The target is the bacterial 8-oxo-dGTP diphosphatase MutX.

Target sequence: MKLATLCYIKKDGKTLMLHRIKKEKDYHKGKWNGVGGKFEPLESPEDCVKREVLEETGLNIINPRLRGMITFPMFDGEDDWYTFIFTAEEFSGNIKECSEGELHWIEDEKIMDLNLWDGDRVFLNWINGDKIFSAKFIYENKEFKDYKVIFY

Starting minibinder: DEALAARLDSLFRIAEIMGRAARRSGDEEDMRYFRAFAASFRKYIEEKAKGNPELREEYLRRLRELLQ

Co-folded model of the target and the binder:
Amino acid sequence: MKLATLCYIKKDGKTLMLHRIKKEKDYHKGKWNGVGGKFEPLESPEDCVKREVLEETGLNIINPRLRGMITFPMFDGEDDWYTFIFTAEEFSGNIKECSEGELHWIEDEKIMDLNLWDGDRVFLNWINGDKIFSAKFIYENKEFKDYKVIFY
Amino acid sequence: DEALAARLDSLFRIAEIMGRAARRSGDEEDMRYFRAFAASFRKYIEEKAKGNPELREEYLRRLRELLQ
């Protein structure tokens, strides 16, 4: 079982996206993701997302907003993944090089062109809404098959 | 054009999944997100396939059918 966060940092109609291209062994290789990573011991989701964003981007996000949680049963064929989804519109600091890939500010209307996980194309519509979502996303061999969602 | 067709197939399959999930749940929020995705996908088809009318019309027709 894996616990993780993802953060979509927004600025002037753009979202900071991570192109996963720097590590040889990366299940996400070639994908464009939000910024995030796995929990460390004793962390809340907010602790994790702030730490991971700082480590990966050099940015200090301010008042990250929880948008929802997604369960990915056996996402990588080994573990169930539980991922907390955040947005952040306020931050300080300057972007630094990321060891996991290249960081790019992508215009929101062009995100559909990116090589995303197909399920991300679904939940990225939800992160701008007013309700917190709880969803289960089914992947089989990297292929998105189905989902169920509840909006609170 | 083969790469574009593959991308359009992938996006259409996602629209199918969203439509099925929304109709299964009967939830207005799910249906609203499905329709919003479909609207964005229509714009994507029109932009990316503007140089290939046959491909554009094929996917626009299939998307209209999905929305019915």

All structures and binding effects here are computed predictions, not measurements.

What does Met18→Gln do in the binder's first helix, where methionine rests against the target's Val122 and Tyr147?

Prediction: The swap is predicted to improve binding and becomes the running best. Glutamine keeps both partners, and binder Ile17 gains contact with target Asp146. A polar side chain of similar length may suit this spot, though the contacts do not establish why.

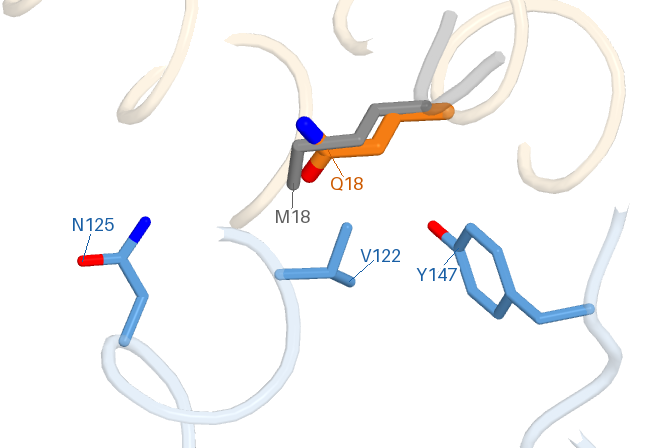
Met18→Gln beside Val122 and Tyr147, with the old side chain gray, the new one orange and target residues blue. Throughout, dashed lines are the polar contacts of just the one model drawn; some don't hold up in repeat predictions, and the text doesn't count them.

How does Ile14→Tyr + Arg20→Tyr fare? Ile14 lies against the target's Asp118 and Arg121, while Arg20 only grazes its Lys145.

Prediction: Predicted affinity decreases sharply, and the variant cannot be placed reliably on the target. A ring may be too bulky at position 14, but either swap could be responsible.

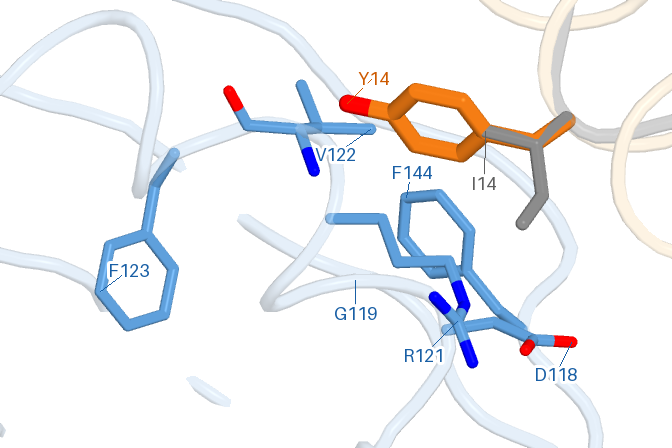
Ile14→Tyr overlaid on the earlier pose, near target Asp118, Arg121 and Val122.

What about Arg20→His + Ala21→Val, given Arg20's faint contact with target Lys145 and Ala21's position against target Tyr147?

Prediction: This is a far poorer predicted binder, again without a trustworthy pose. Branched valine fits helices less well than alanine and might crowd the ring, although the two effects cannot be separated.

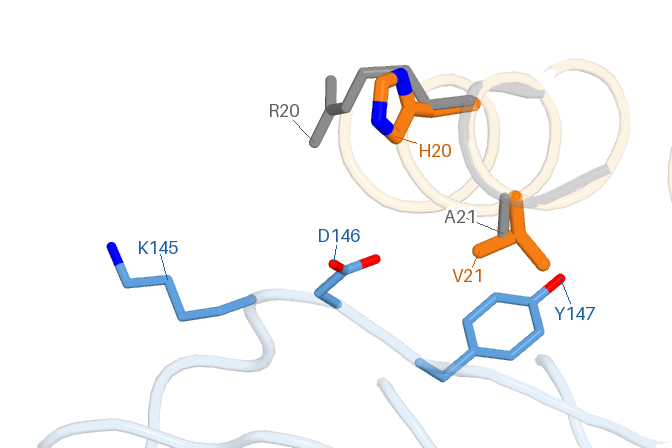
Arg20→His + Ala21→Val overlaid on the earlier pose, beside target Lys145, Asp146 and Tyr147.

What happens with Ala21→Ser, which adds a hydroxyl to the methyl touching target Tyr147?

Prediction: Predicted affinity increases, and the running best now carries Gln18 and Ser21. Serine stays against the ring. Binder Arg20 gains a hydrogen bond to target Lys145's backbone and a salt bridge with target Asp146, while binder Arg24 reaches target Lys148. A few contacts elsewhere lapse, so the benefit may come from the helix settling closer to this strand.

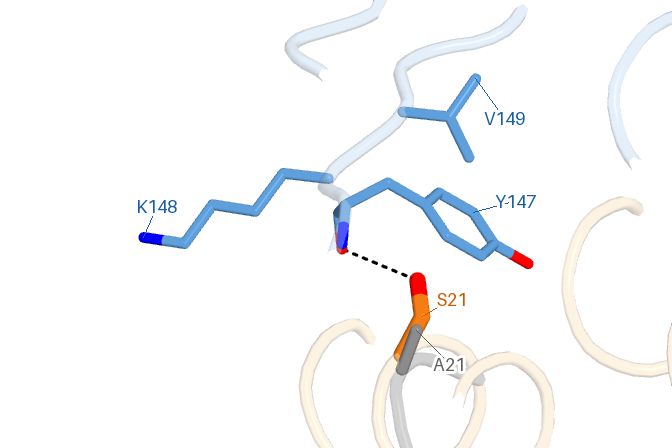
Ala21→Ser beside target Tyr147, Lys148 and Val149.

What follows from Ser10→Arg, where serine now just brushes the target's Asp118?

Prediction: Predicted binding is essentially unchanged, and Ser10 stays. Arginine lies against Asp118 but also approaches the target's positive Arg121, so repulsion may cancel the added contact.

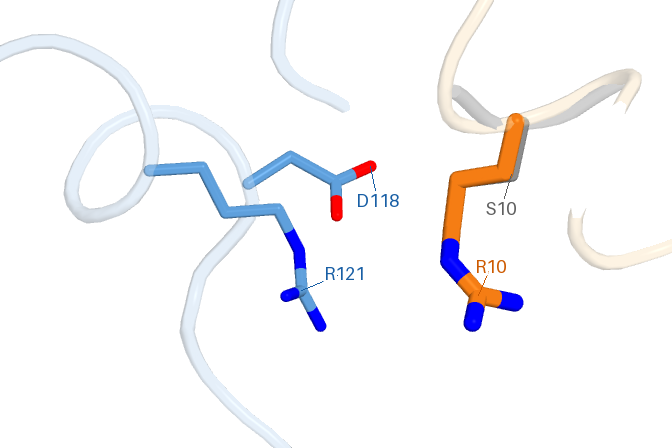
Ser10→Arg near target Asp118 and Arg121.

Where does Arg20→Ala + Asp27→Glu lead? Arg20 bonds to the target's Lys145 and Asp146, and Asp27, in a binder loop, skims target Phe151.

Prediction: The variant is predicted to bind more weakly and is set aside. Neither new residue holds a steady contact, and binder Arg24 and Asp30 lose contacts with the target strand. Losing Arg20's bonds is the likeliest cause, though that swap is not tested alone.

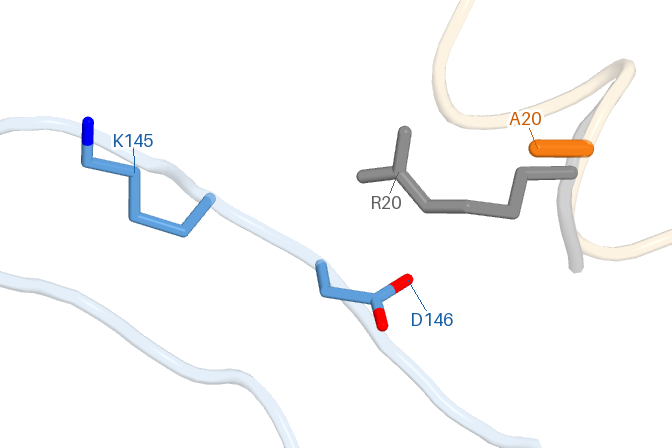
Arg20→Ala beside target Lys145 and Asp146.

How much does one carbon matter in Ile17→Val, where isoleucine lies along the target strand from Phe144 to Tyr147?

Prediction: The swap is predicted to impair binding, so Ile17 remains. Valine touches the same residues, which leaves the loss unexplained by contacts alone. It may fill the space less snugly or support the helix less well.

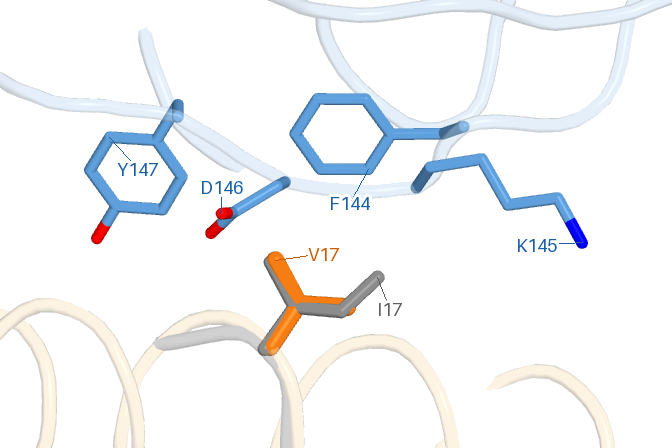
Ile17→Val along target Phe144, Lys145, Asp146 and Tyr147.

What does Ser21→Phe bring to the spot where serine meets target Tyr147?

Prediction: Predicted affinity falls steeply. The binder adopts a different pose, with Phe21 against the target's Ser134, Ala135, Lys136, Lys148 and Ile150. The original arrangement probably has no room for so large a ring.

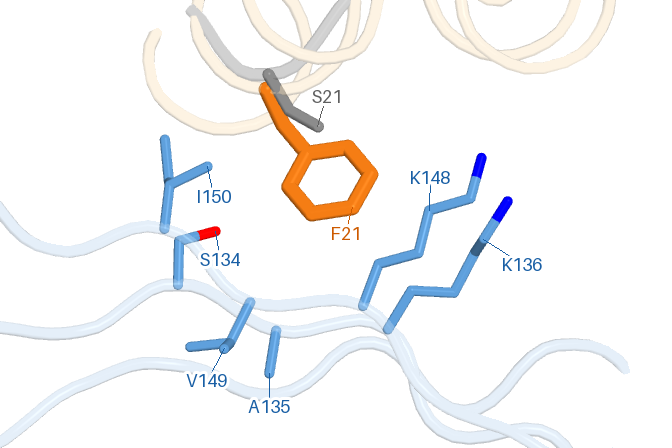
Ser21→Phe with the old binder overlaid on the new pose, near target Ser134, Lys136, Lys148 and Ile150.

And Arg13→Gln + Ile17→Val? In the running best, Arg13 forms a salt bridge with target Asp118, and Ile17 lines the target strand.

Prediction: The pair makes a poorer predicted binder and is dropped. Gln13 finds no lasting partner, while Val17 keeps isoleucine's neighbors. Since Val17 is unfavorable alone, the cost of the lost salt bridge is uncertain.

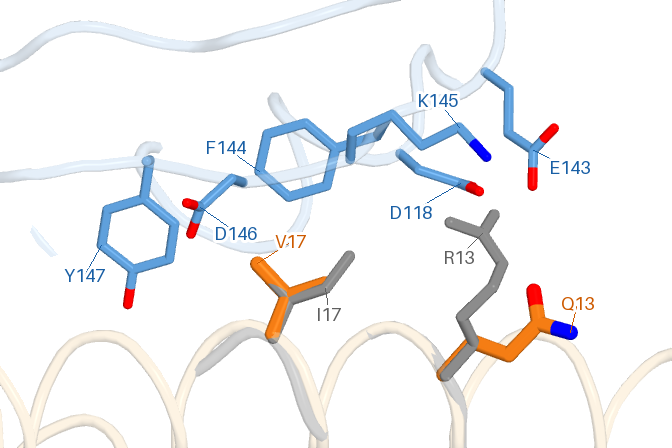
Arg13→Gln + Ile17→Val near target Asp118 and the strand from Glu143 to Tyr147.

What comes of Arg7→Lys + Ile14→Val, when Arg7 currently has no stable target contact and Ile14 sits against target Asp118 and Arg121?

Prediction: This variant is predicted to bind more tightly, and both swaps join the running best. Lys7 lies against target Asp113 and hydrogen-bonds to the backbone there and at target Met112, despite the like charge of target Arg121 nearby. Val14 keeps its partners. Binder Ser10 and Tyr44 regain hydrogen bonds to target Asp118 and Asp113, respectively. The smaller side chains may let this end seat better, but neither earns the credit alone.

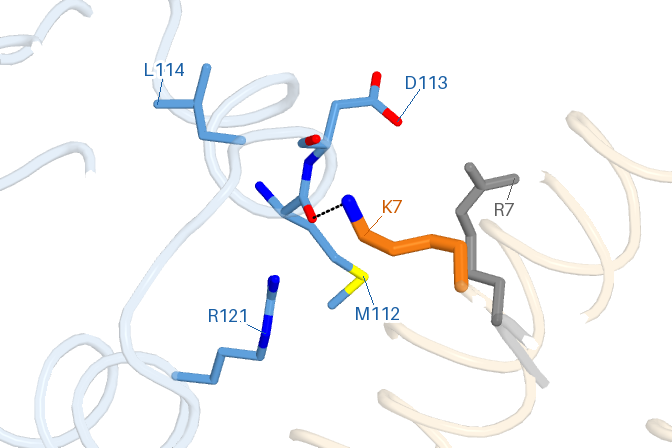
Arg7→Lys near target Met112, Asp113, Leu114 and Arg121.

Turning to the binder's second helix, what does Tyr33→Phe do where tyrosine nestles against the target's Asn125, Trp126 and Phe151?

Prediction: Predicted affinity holds about level, and Tyr33 is retained. Phenylalanine keeps the same partners, suggesting that the hydroxyl contributes little.

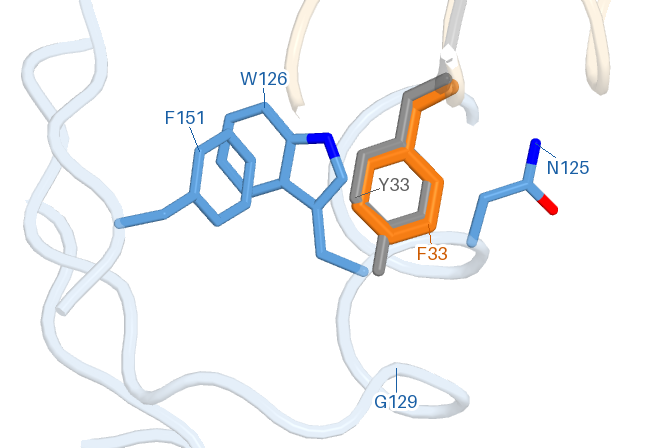
Tyr33→Phe among target Asn125, Trp126 and Phe151.

How does Ile17→Val + Ser21→Pro play out, with Ile17 along the target strand and Ser21 on target Tyr147?

Prediction: It is predicted to impair binding severely. Both positions keep their partners, but binder Asp30 loses its hydrogen bond to target Tyr147, and binder Lys7 and Glu29 lose some packing. Proline lacks the backbone NH that a helix needs, so it probably compounds the cost of Val17.

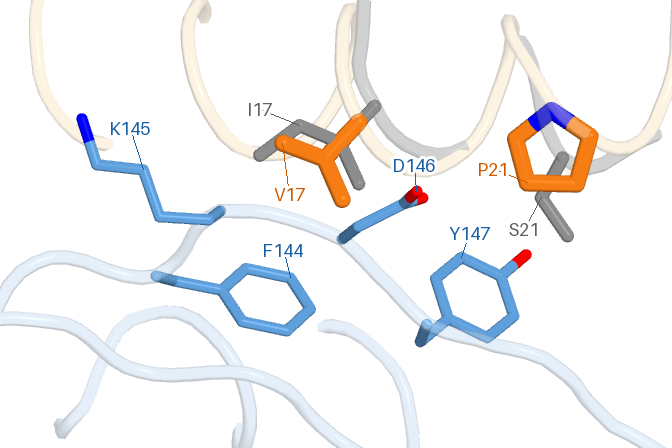
Ile17→Val + Ser21→Pro along target Phe144 to Tyr147.

What should we expect from Arg24→His + Phe37→Glu? Arg24 makes a salt bridge with target Asp146 and a hydrogen bond to target Tyr147's backbone. Phe37 lightly touches the target's Met112, Arg121 and Asn125.

Prediction: The variant is predicted to bind much more weakly. His24 makes no persistent contact, and Glu37 only grazes Asn125. Shorter, mostly neutral histidine is unlikely to replace arginine's bonds, while glutamate may disturb the binder's own packing. Either could dominate.

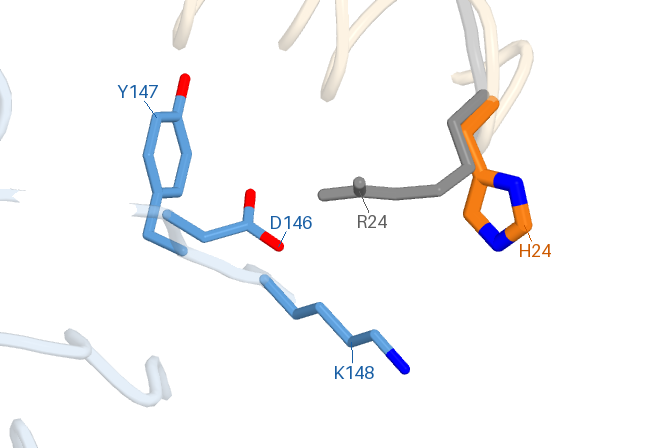
Arg24→His beside target Asp146, Tyr147 and Lys148.

What about Tyr33→His, a smaller ring in place of the one touching target Asn125, Trp126 and Phe151?

Prediction: Predicted binding scarcely moves, and the running best stands. Histidine leaves Asn125 but stays against both aromatic residues, which seems sufficient, even though binder Glu29 loses its salt bridge with target Lys131.

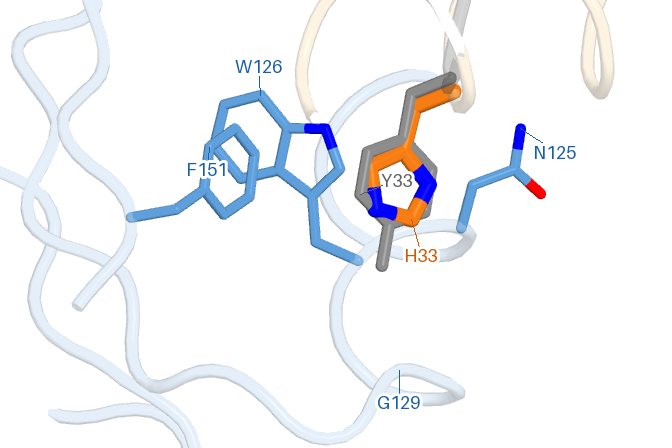
Tyr33→His near target Asn125, Trp126 and Phe151.

How does Ser21→Asn change things, with serine resting on target Tyr147?

Prediction: The two are comparable predicted binders, so Ser21 stays. Asparagine keeps the contact and adds a hydrogen bond to Tyr147, but binder Asp30 loses its own bond to that residue. The exchange may simply balance out.

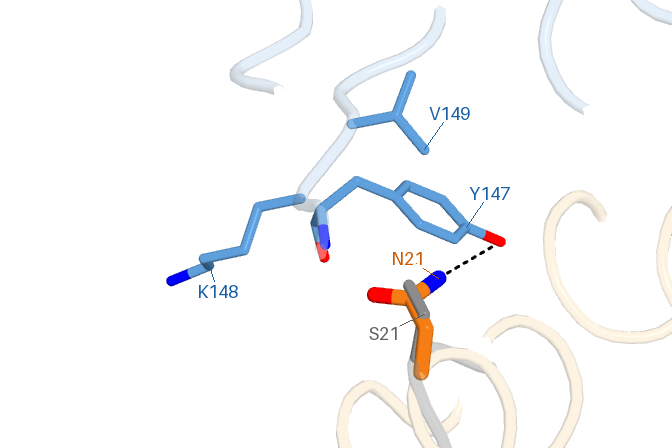
Ser21→Asn beside target Tyr147, Lys148 and Val149.

What does Tyr44→Pro do, given that tyrosine leans on target Met112 and Asp113 and hydrogen-bonds to the latter?

Prediction: Predicted affinity decreases, and Tyr44 is kept. Proline has no steady hold on the target, and binder Lys7 also lets go of Asp113. The missing side chain and a distorted second helix could both contribute.

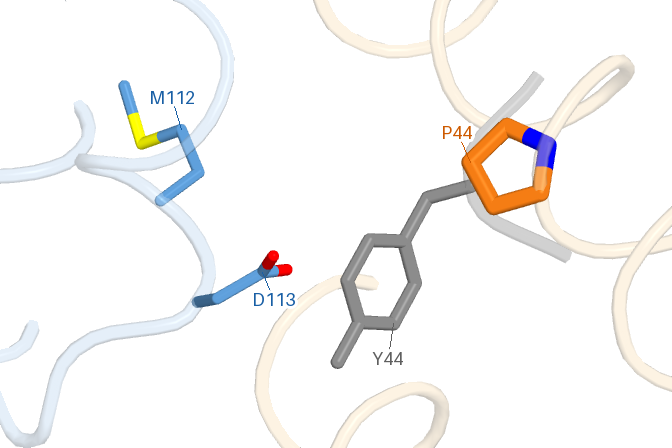
Tyr44→Pro near target Met112 and Asp113.

What is the effect of Leu11→Asp, where leucine is tucked against the target's Met112 and Arg121?

Prediction: The swap is predicted to impair binding and is not adopted. Aspartate forms a salt bridge with Arg121 but gives up the nonpolar packing, and binder Lys7 and Tyr44 lose hydrogen bonds to target Asp113. The ion pair probably cannot repay the cost of putting a charge beside methionine.

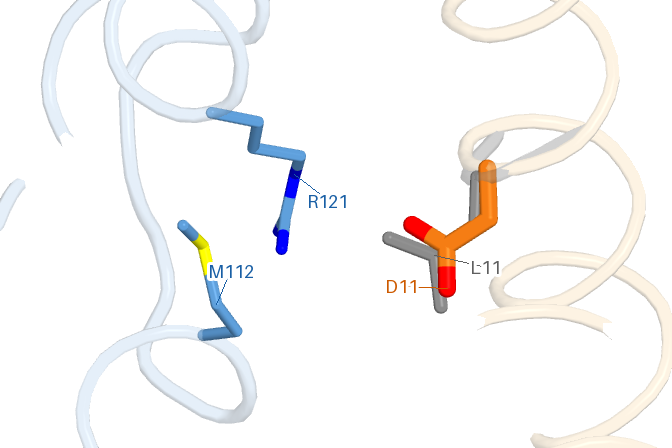
Leu11→Asp near target Met112 and Arg121.

The best design overall carries Arg7→Lys + Ile14→Val + Met18→Gln + Ala21→Ser. It is a far better predicted binder than the start, with a confidently modelled interface.

Final sequence: DEALAAKLDSLFRVAEIQGRSARRSGDEEDMRYFRAFAASFRKYIEEKAKGNPELREEYLRRLRELLQ

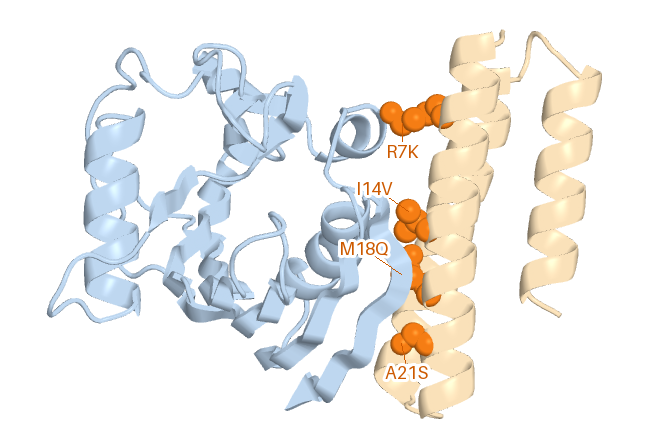
The final complex, with the target pale blue, the binder pale orange and side chains that differ from the start as orange spheres.

What, then, does MutX want from a binder? Along the target strand from Phe144 to Tyr147, the predictions favor isoleucine over valine at binder position 17, glutamine at 18 and a small polar residue, serine or asparagine, at 21. Arginines at 20 and 24 supply salt bridges and backbone hydrogen bonds, though their replacements are tested only alongside other swaps.

Around target Met112, Asp113 and Arg121, the predictions favor nonpolar Leu11, Lys7 together with compact Val14, and Tyr44 bonded to Asp113, which also pairs with binder Lys48. Against target Trp126 and Phe151, tyrosine, phenylalanine and histidine serve about equally at binder position 33.

The predictions argue against a large ring at 21, prolines within the helices, and trading Leu11's packing for a salt bridge.